Biochemist: The target is the bacterial sulfoxide reductase catalytic subunit YedY: MAVFSRGFGARRRESDPNLPPGQYLTDDFPVLSAGPTPRIDTAEWRFTIRDESGGGASWSWDEFQSLPIEEVNTDIHCVTRWSKLGTTWRGVSLDTLMESVESDAGYAMVHSYGGYTTNLPMEDLLGGKAWVAFEFDGEPLDPEHGGPARLLVPHLYFWKSAKWVRGLVLMDEDEPGFWEQNGYHMHGDPWTEERYW

The starting design is an 86-residue minibinder: QNVLHMTPKELKAAMLKLIAAEKEYLKNPKLDAEYKRALRKMISTLENLVKEMDENGDDDIINGAKDVTHYIIPLFKQMVKQVEAQ

Where does it sit?

Structural biologist: Binder helix 2 follows the target's Val31–Pro36 loop. Helix 3 meets that loop too, along with the target's Thr80, Arg81, Tyr116, Phe178, Trp179, Tyr184 and Tyr196. All structures and binding effects here are computed, not measured. Each step edits the best design so far, the incumbent.

Biochemist: Does L4Y+M42Y strengthen the binder's hold?

Structural biologist: No, predicted binding weakens. Tyr4, in a binder loop, hydrogen-bonds to target Tyr196, and Tyr42, on helix 2, to the target's Ser33 backbone. But binder Ala38 and Thr45 lose their packing, which may outweigh those bonds.

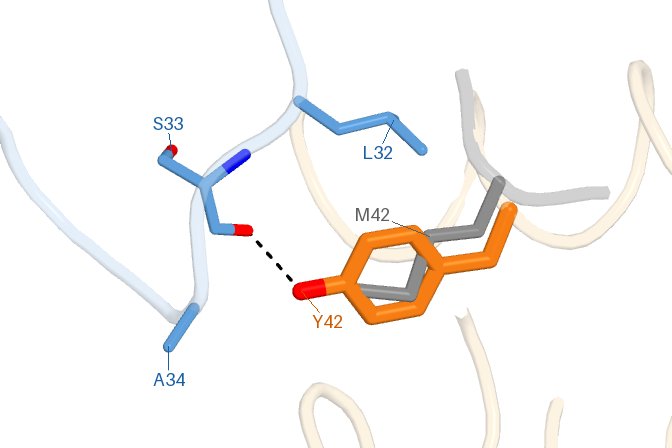
M42Y beside target Leu32, Ser33 and Ala34, with the old side chain gray, the new orange and target residues blue. The close-ups each come from a single predicted structure, whose polar contacts are dashed; only those that persist from model to model count as bonds in the text.

Biochemist: Can H70F+M79Q be regarded as beneficial?

Structural biologist: Yes, it is predicted to help, and becomes the incumbent. On helix 3, Phe70 keeps histidine's packing against target Tyr184 and Tyr196 and adds Gly183. Gln79 still rests on target Ala34, and its amide adds a backbone hydrogen bond. Either edit could be responsible.

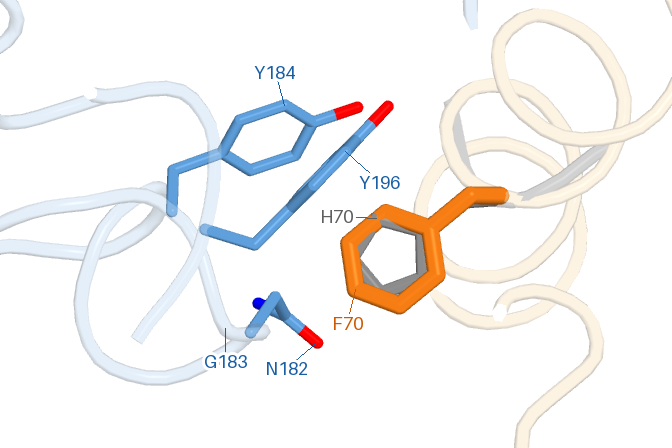
H70F beside target Gly183, Tyr184 and Tyr196.

Biochemist: Does S44W+D67Y weaken binding?

Structural biologist: Yes, greatly, in the prediction, and the binder cannot be placed reliably. Ser44 has no consistent contact, whereas Asp67 makes a salt bridge with target Arg81 and a hydrogen bond with Tyr196. Tyrosine may be too bulky there.

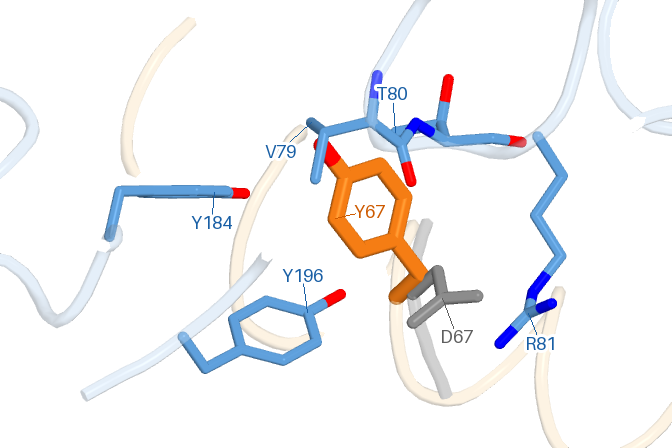
D67Y overlaid on the incumbent's pose, near target Thr80, Arg81 and Tyr196.

Biochemist: Is T45V+F70H an upgrade or a downgrade?

Structural biologist: Neither; a predicted sideways move, so the incumbent stays. Val45 gains packing on target Phe4, while His70 trades target Gly183 for a hydrogen bond to the Asn182 backbone. Gains and losses may cancel.

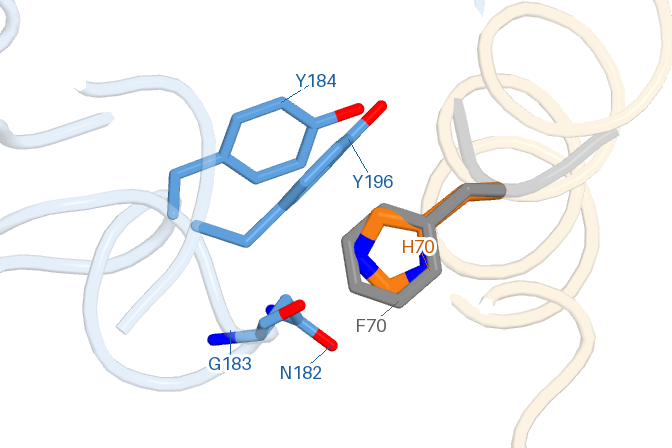
F70H beside target Asn182, Tyr184 and Tyr196.

Biochemist: Does D67R+Q79I retain, exceed or fall short of the incumbent's binding?

Structural biologist: It is predicted to fall far short, with no trustworthy placement. Arginine would put a long, positive side chain beside target Arg81, and isoleucine cannot make Gln79's hydrogen bond. Both are plausible costs.

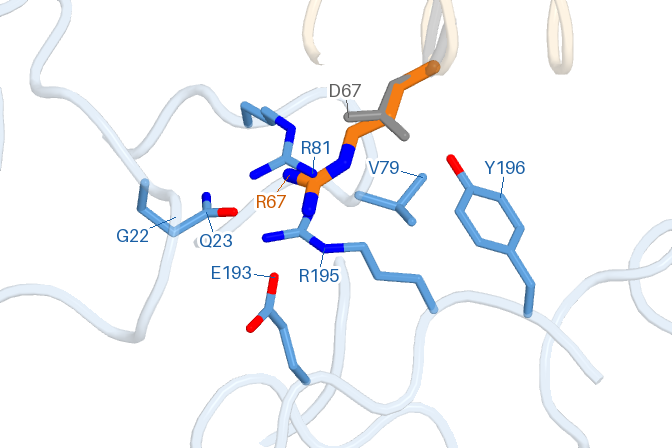
D67R overlaid on the incumbent's pose, near target Arg81, Arg195 and Tyr196.

Biochemist: Does A38H+N63D bind less or more avidly?

Structural biologist: Less avidly, as modelled. Position 63 hardly engages either way. His38 hydrogen-bonds to the target's Ser33 backbone, but binder Tyr35, Lys41 and Met42 lose packing along that loop. Alanine's small size probably lets helix 2 lie closer.

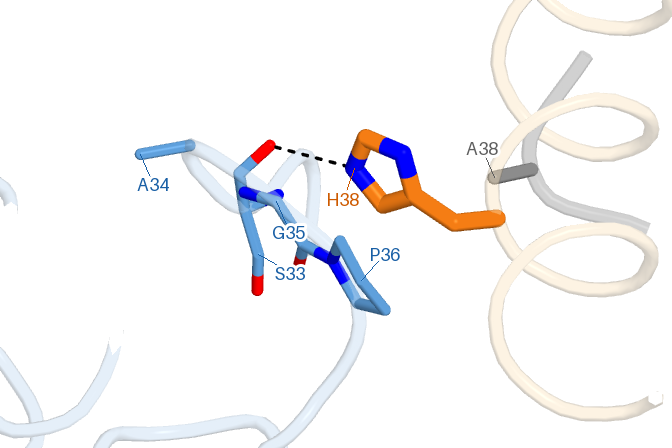
A38H beside target Ser33, Gly35 and Pro36.

Biochemist: Does Y35L+T45W strengthen binding?

Structural biologist: No, computed binding is much weaker. Trp45 reaches target Ala2, Val31 and Leu32, but Leu35 loses tyrosine's contact with target Gly35, and binder Glu34 and Lys41 lose contacts too. Helix 2 seems to fit the loop less well.

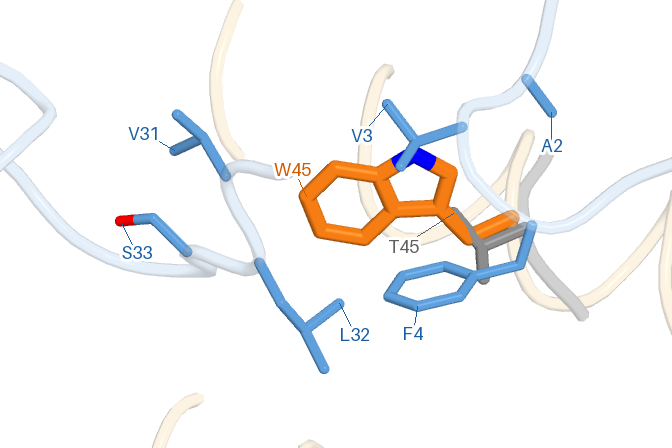
T45W beside target Ala2, Val31 and Leu32.

Biochemist: Is L4I+K41G beneficial?

Structural biologist: No, it is predicted to be inconsequential, and isn't kept. Ile4 meets target Tyr196 as leucine does. Gly41 gives up lysine's hydrogen bond to target Val31 and most contact with Leu32, suggesting that these are dispensable.

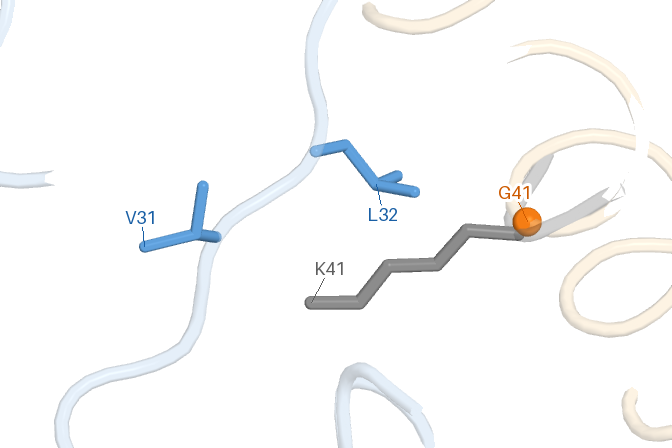
K41G beside target Val31 and Leu32.

Biochemist: Does N63E+Q78W weaken binding?

Structural biologist: No, predicted binding looks unaffected, and the incumbent stands. Glu63 finds no lasting partner. Trp78 keeps target Tyr116 and Phe178, exchanging Ala34 for Gly115 and a hydrogen bond to the Gly114 backbone. The extra reach brings no evident reward.

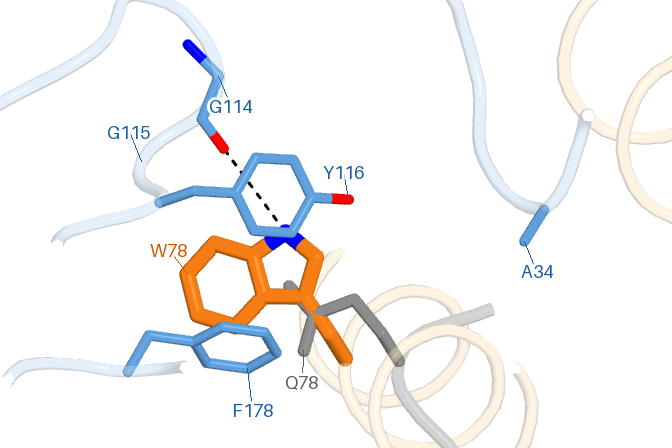
Q78W beside target Gly114, Tyr116 and Phe178.

Biochemist: Is L4M+Q79M an upgrade or a downgrade?

Structural biologist: A predicted downgrade. Met4 still touches target Tyr196. Met79 lies against target Ala34 but cannot donate a hydrogen bond, and binder Met42 loses that alanine. This suggests that glutamine's amide matters.

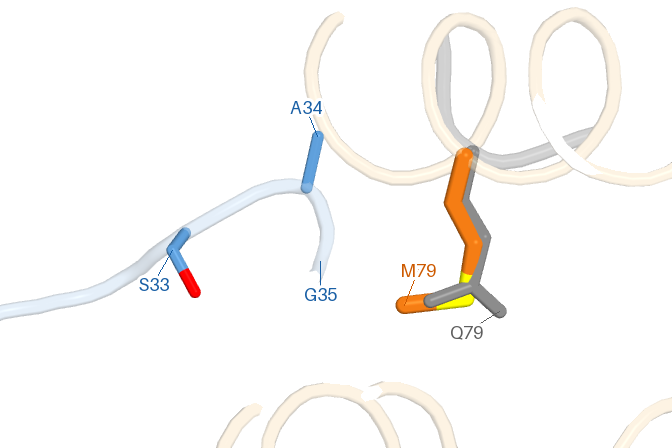
Q79M beside target Ser33, Ala34 and Gly35.

Biochemist: Does V68Y+Q78F retain, exceed or fall short of the incumbent's binding?

Structural biologist: It falls far short in the prediction. Tyr68 meets target Leu32 instead of valine's partners, Phe4 and Phe8, and the binder shifts. Phe78 keeps target Tyr116 and Phe178. Since tryptophan seems tolerated at 78, bulk at 68 is the likelier problem.

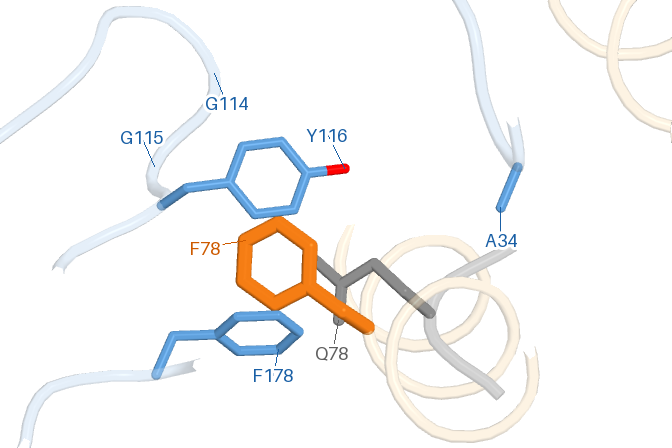
Q78F beside target Gly115, Tyr116 and Phe178.

Biochemist: Does E34N+N48I bind less or more avidly?

Structural biologist: About equally, as modelled, so it isn't adopted. On helix 2, Asn34 keeps target Pro36 and hydrogen-bonds to the Thr37 backbone, while Ile48 loses target Met1. These exchanges may balance.

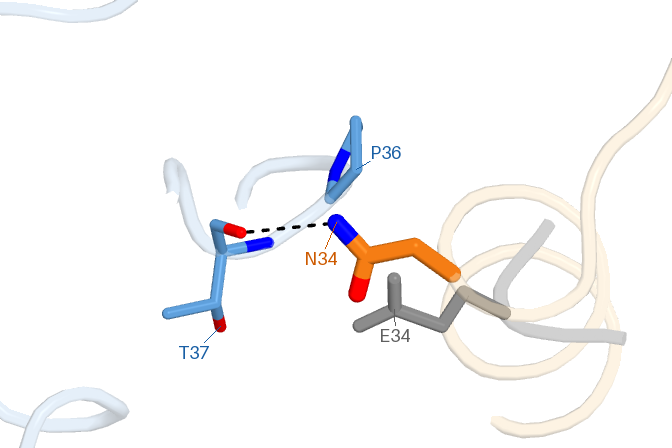
E34N beside target Pro36 and Thr37.

Biochemist: Does L49G+F70L strengthen the hold?

Structural biologist: No, predicted binding weakens. Leu70 keeps only target Tyr196, losing Gly183 and Tyr184, and the binder moves. A flat ring probably suits that patch better, though glycine at the barely engaged position 49 could also loosen helix 2.

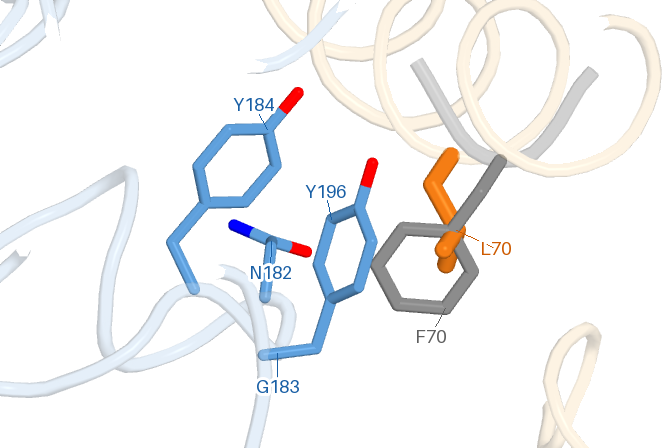
F70L beside target Gly183, Tyr184 and Tyr196.

Biochemist: Can V68L+Q79R be regarded as beneficial?

Structural biologist: No, it is predicted to be detrimental. Leu68 loses target Phe4 and Phe8, and Arg79 reaches target Gly35 but lacks the hydrogen bond to Ala34. Both larger side chains may fit poorly.

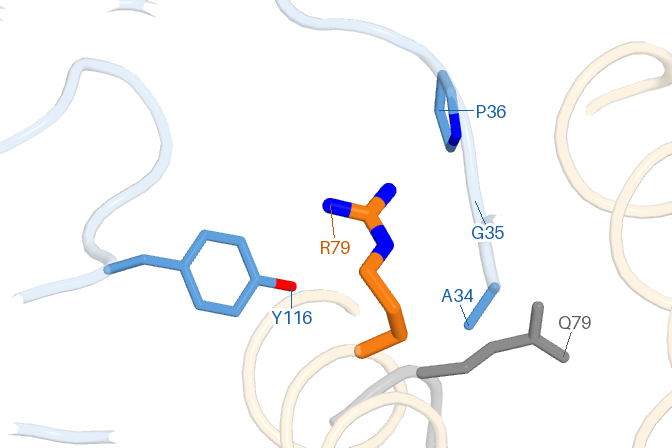
Q79R beside target Ala34 and Gly35.

Biochemist: Does I61M+Y71L weaken binding?

Structural biologist: No, it strengthens predicted binding, and both edits join the incumbent. Met61 settles against target Phe8, where isoleucine only grazes Arg11. Leu71 keeps target Thr80 and Trp179 but releases Leu32. Binder Asn48 and Glu52 gain hydrogen bonds to target Ser5, so the helices may seat better.

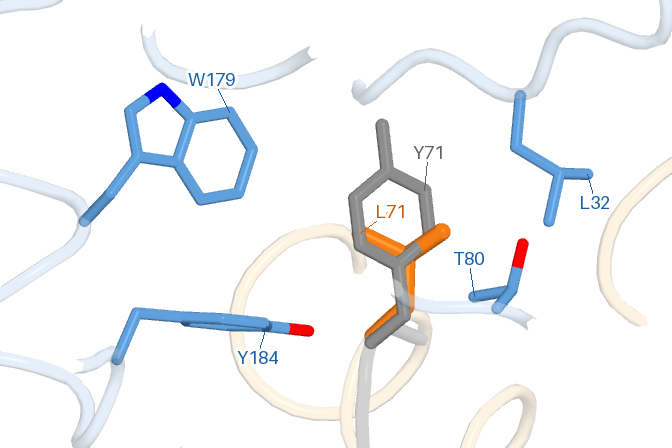
Y71L beside target Leu32, Thr80 and Trp179.

Biochemist: Is Y35L+L75W an upgrade or a downgrade?

Structural biologist: A large predicted downgrade, leaving the binder's position uncertain. Leu75 nestles against target Leu32, Ser33 and Ala34, where tryptophan may not fit. But Y35L now features in two poor steps, so it could share the blame.

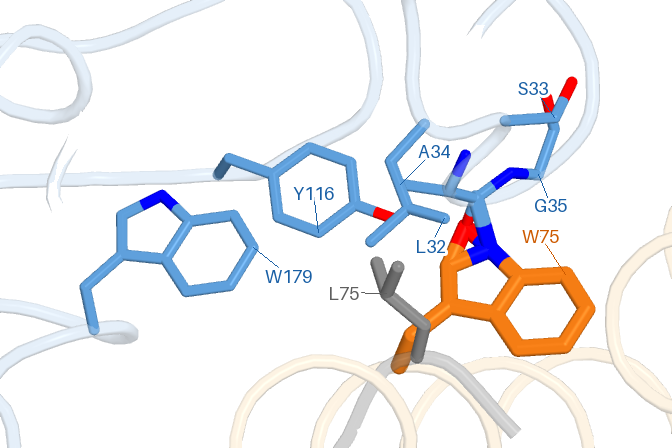
L75W overlaid on the incumbent's pose, near target Leu32, Ser33 and Ala34.

Biochemist: Does D67S+P74V retain, exceed or fall short of the incumbent's binding?

Structural biologist: It exceeds it in the prediction and becomes the incumbent. Ser67 keeps target Thr80 but surrenders the Arg81 salt bridge and Tyr196 hydrogen bond. Val74 adds target Phe178 and Trp179 to proline's Asn182 contact. Hydrophobic packing, and perhaps a more regular helix without proline, may outweigh those losses.

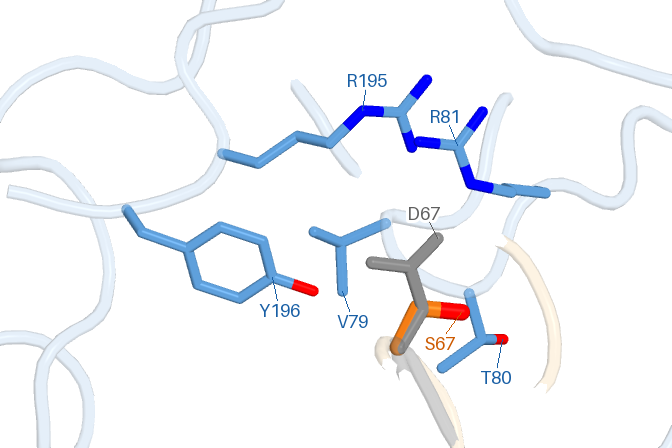
D67S beside target Thr80, Arg81 and Tyr196.

Biochemist: Does K41I+F70Q bind less or more avidly?

Structural biologist: Far less avidly, as modelled. Ile41 loses the hydrogen bond to target Val31, and Gln70 leaves target Gly183 and Tyr184, merely brushing Tyr196. Since glycine seems tolerated at 41, the missing ring is the likelier cause.

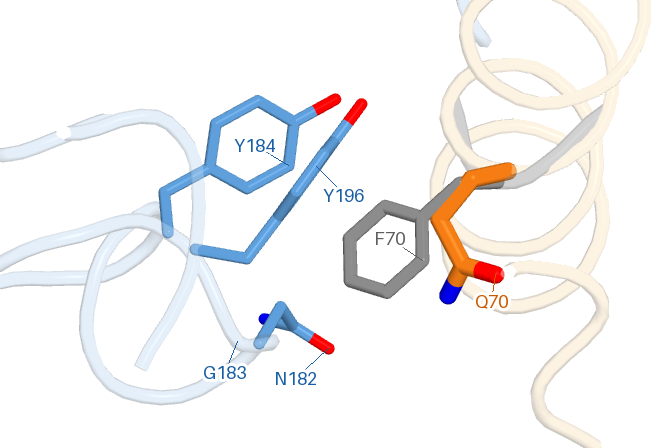
F70Q beside target Gly183, Tyr184 and Tyr196.

Biochemist: Which design is best overall?

Structural biologist: The one carrying I61M+D67S+H70F+Y71L+P74V+M79Q, with a confidently modelled interface and far better predicted binding than the start: QNVLHMTPKELKAAMLKLIAAEKEYLKNPKLDAEYKRALRKMISTLENLVKEMDENGDDDMINGAKSVTFLIIVLFKQQVKQVEAQ

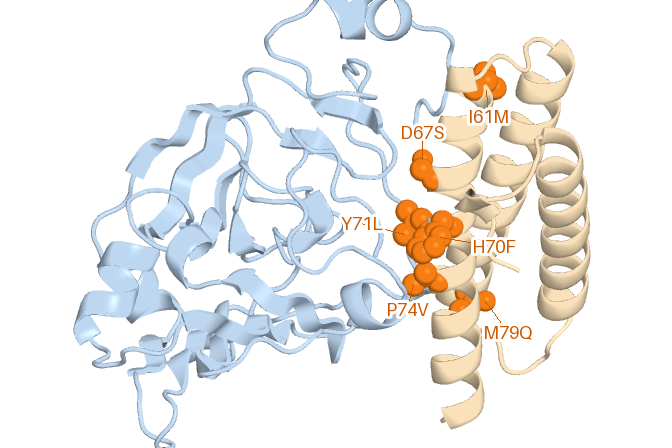
The final complex, with the target pale blue, the binder pale orange and side chains changed from the start as orange spheres.

Biochemist: What does this target want from a binder?

Structural biologist: The edits come in pairs, so individual preferences are inferences, but the predictions favor an interface carried by helix 3. They favor a ring at 70 against target Tyr184 and Tyr196, and modest aliphatic side chains around it: Val68 by target Phe4 and Thr80, Leu71 and Val74 on target Trp179, and Leu75 on the target's Leu32–Ala34 stretch. Position 79 does best with glutamine, hydrogen-bonded to the target's Ala34 backbone, and 67 with something small, not necessarily charged. On helix 2, they favor keeping Tyr35 and Ala38 over target Gly35.

They disfavor extra bulk at 38, 67, 68 and 75, and losing the ring at 35 or 70. A new hydrogen bond is not expected to help if it costs the close packing around it.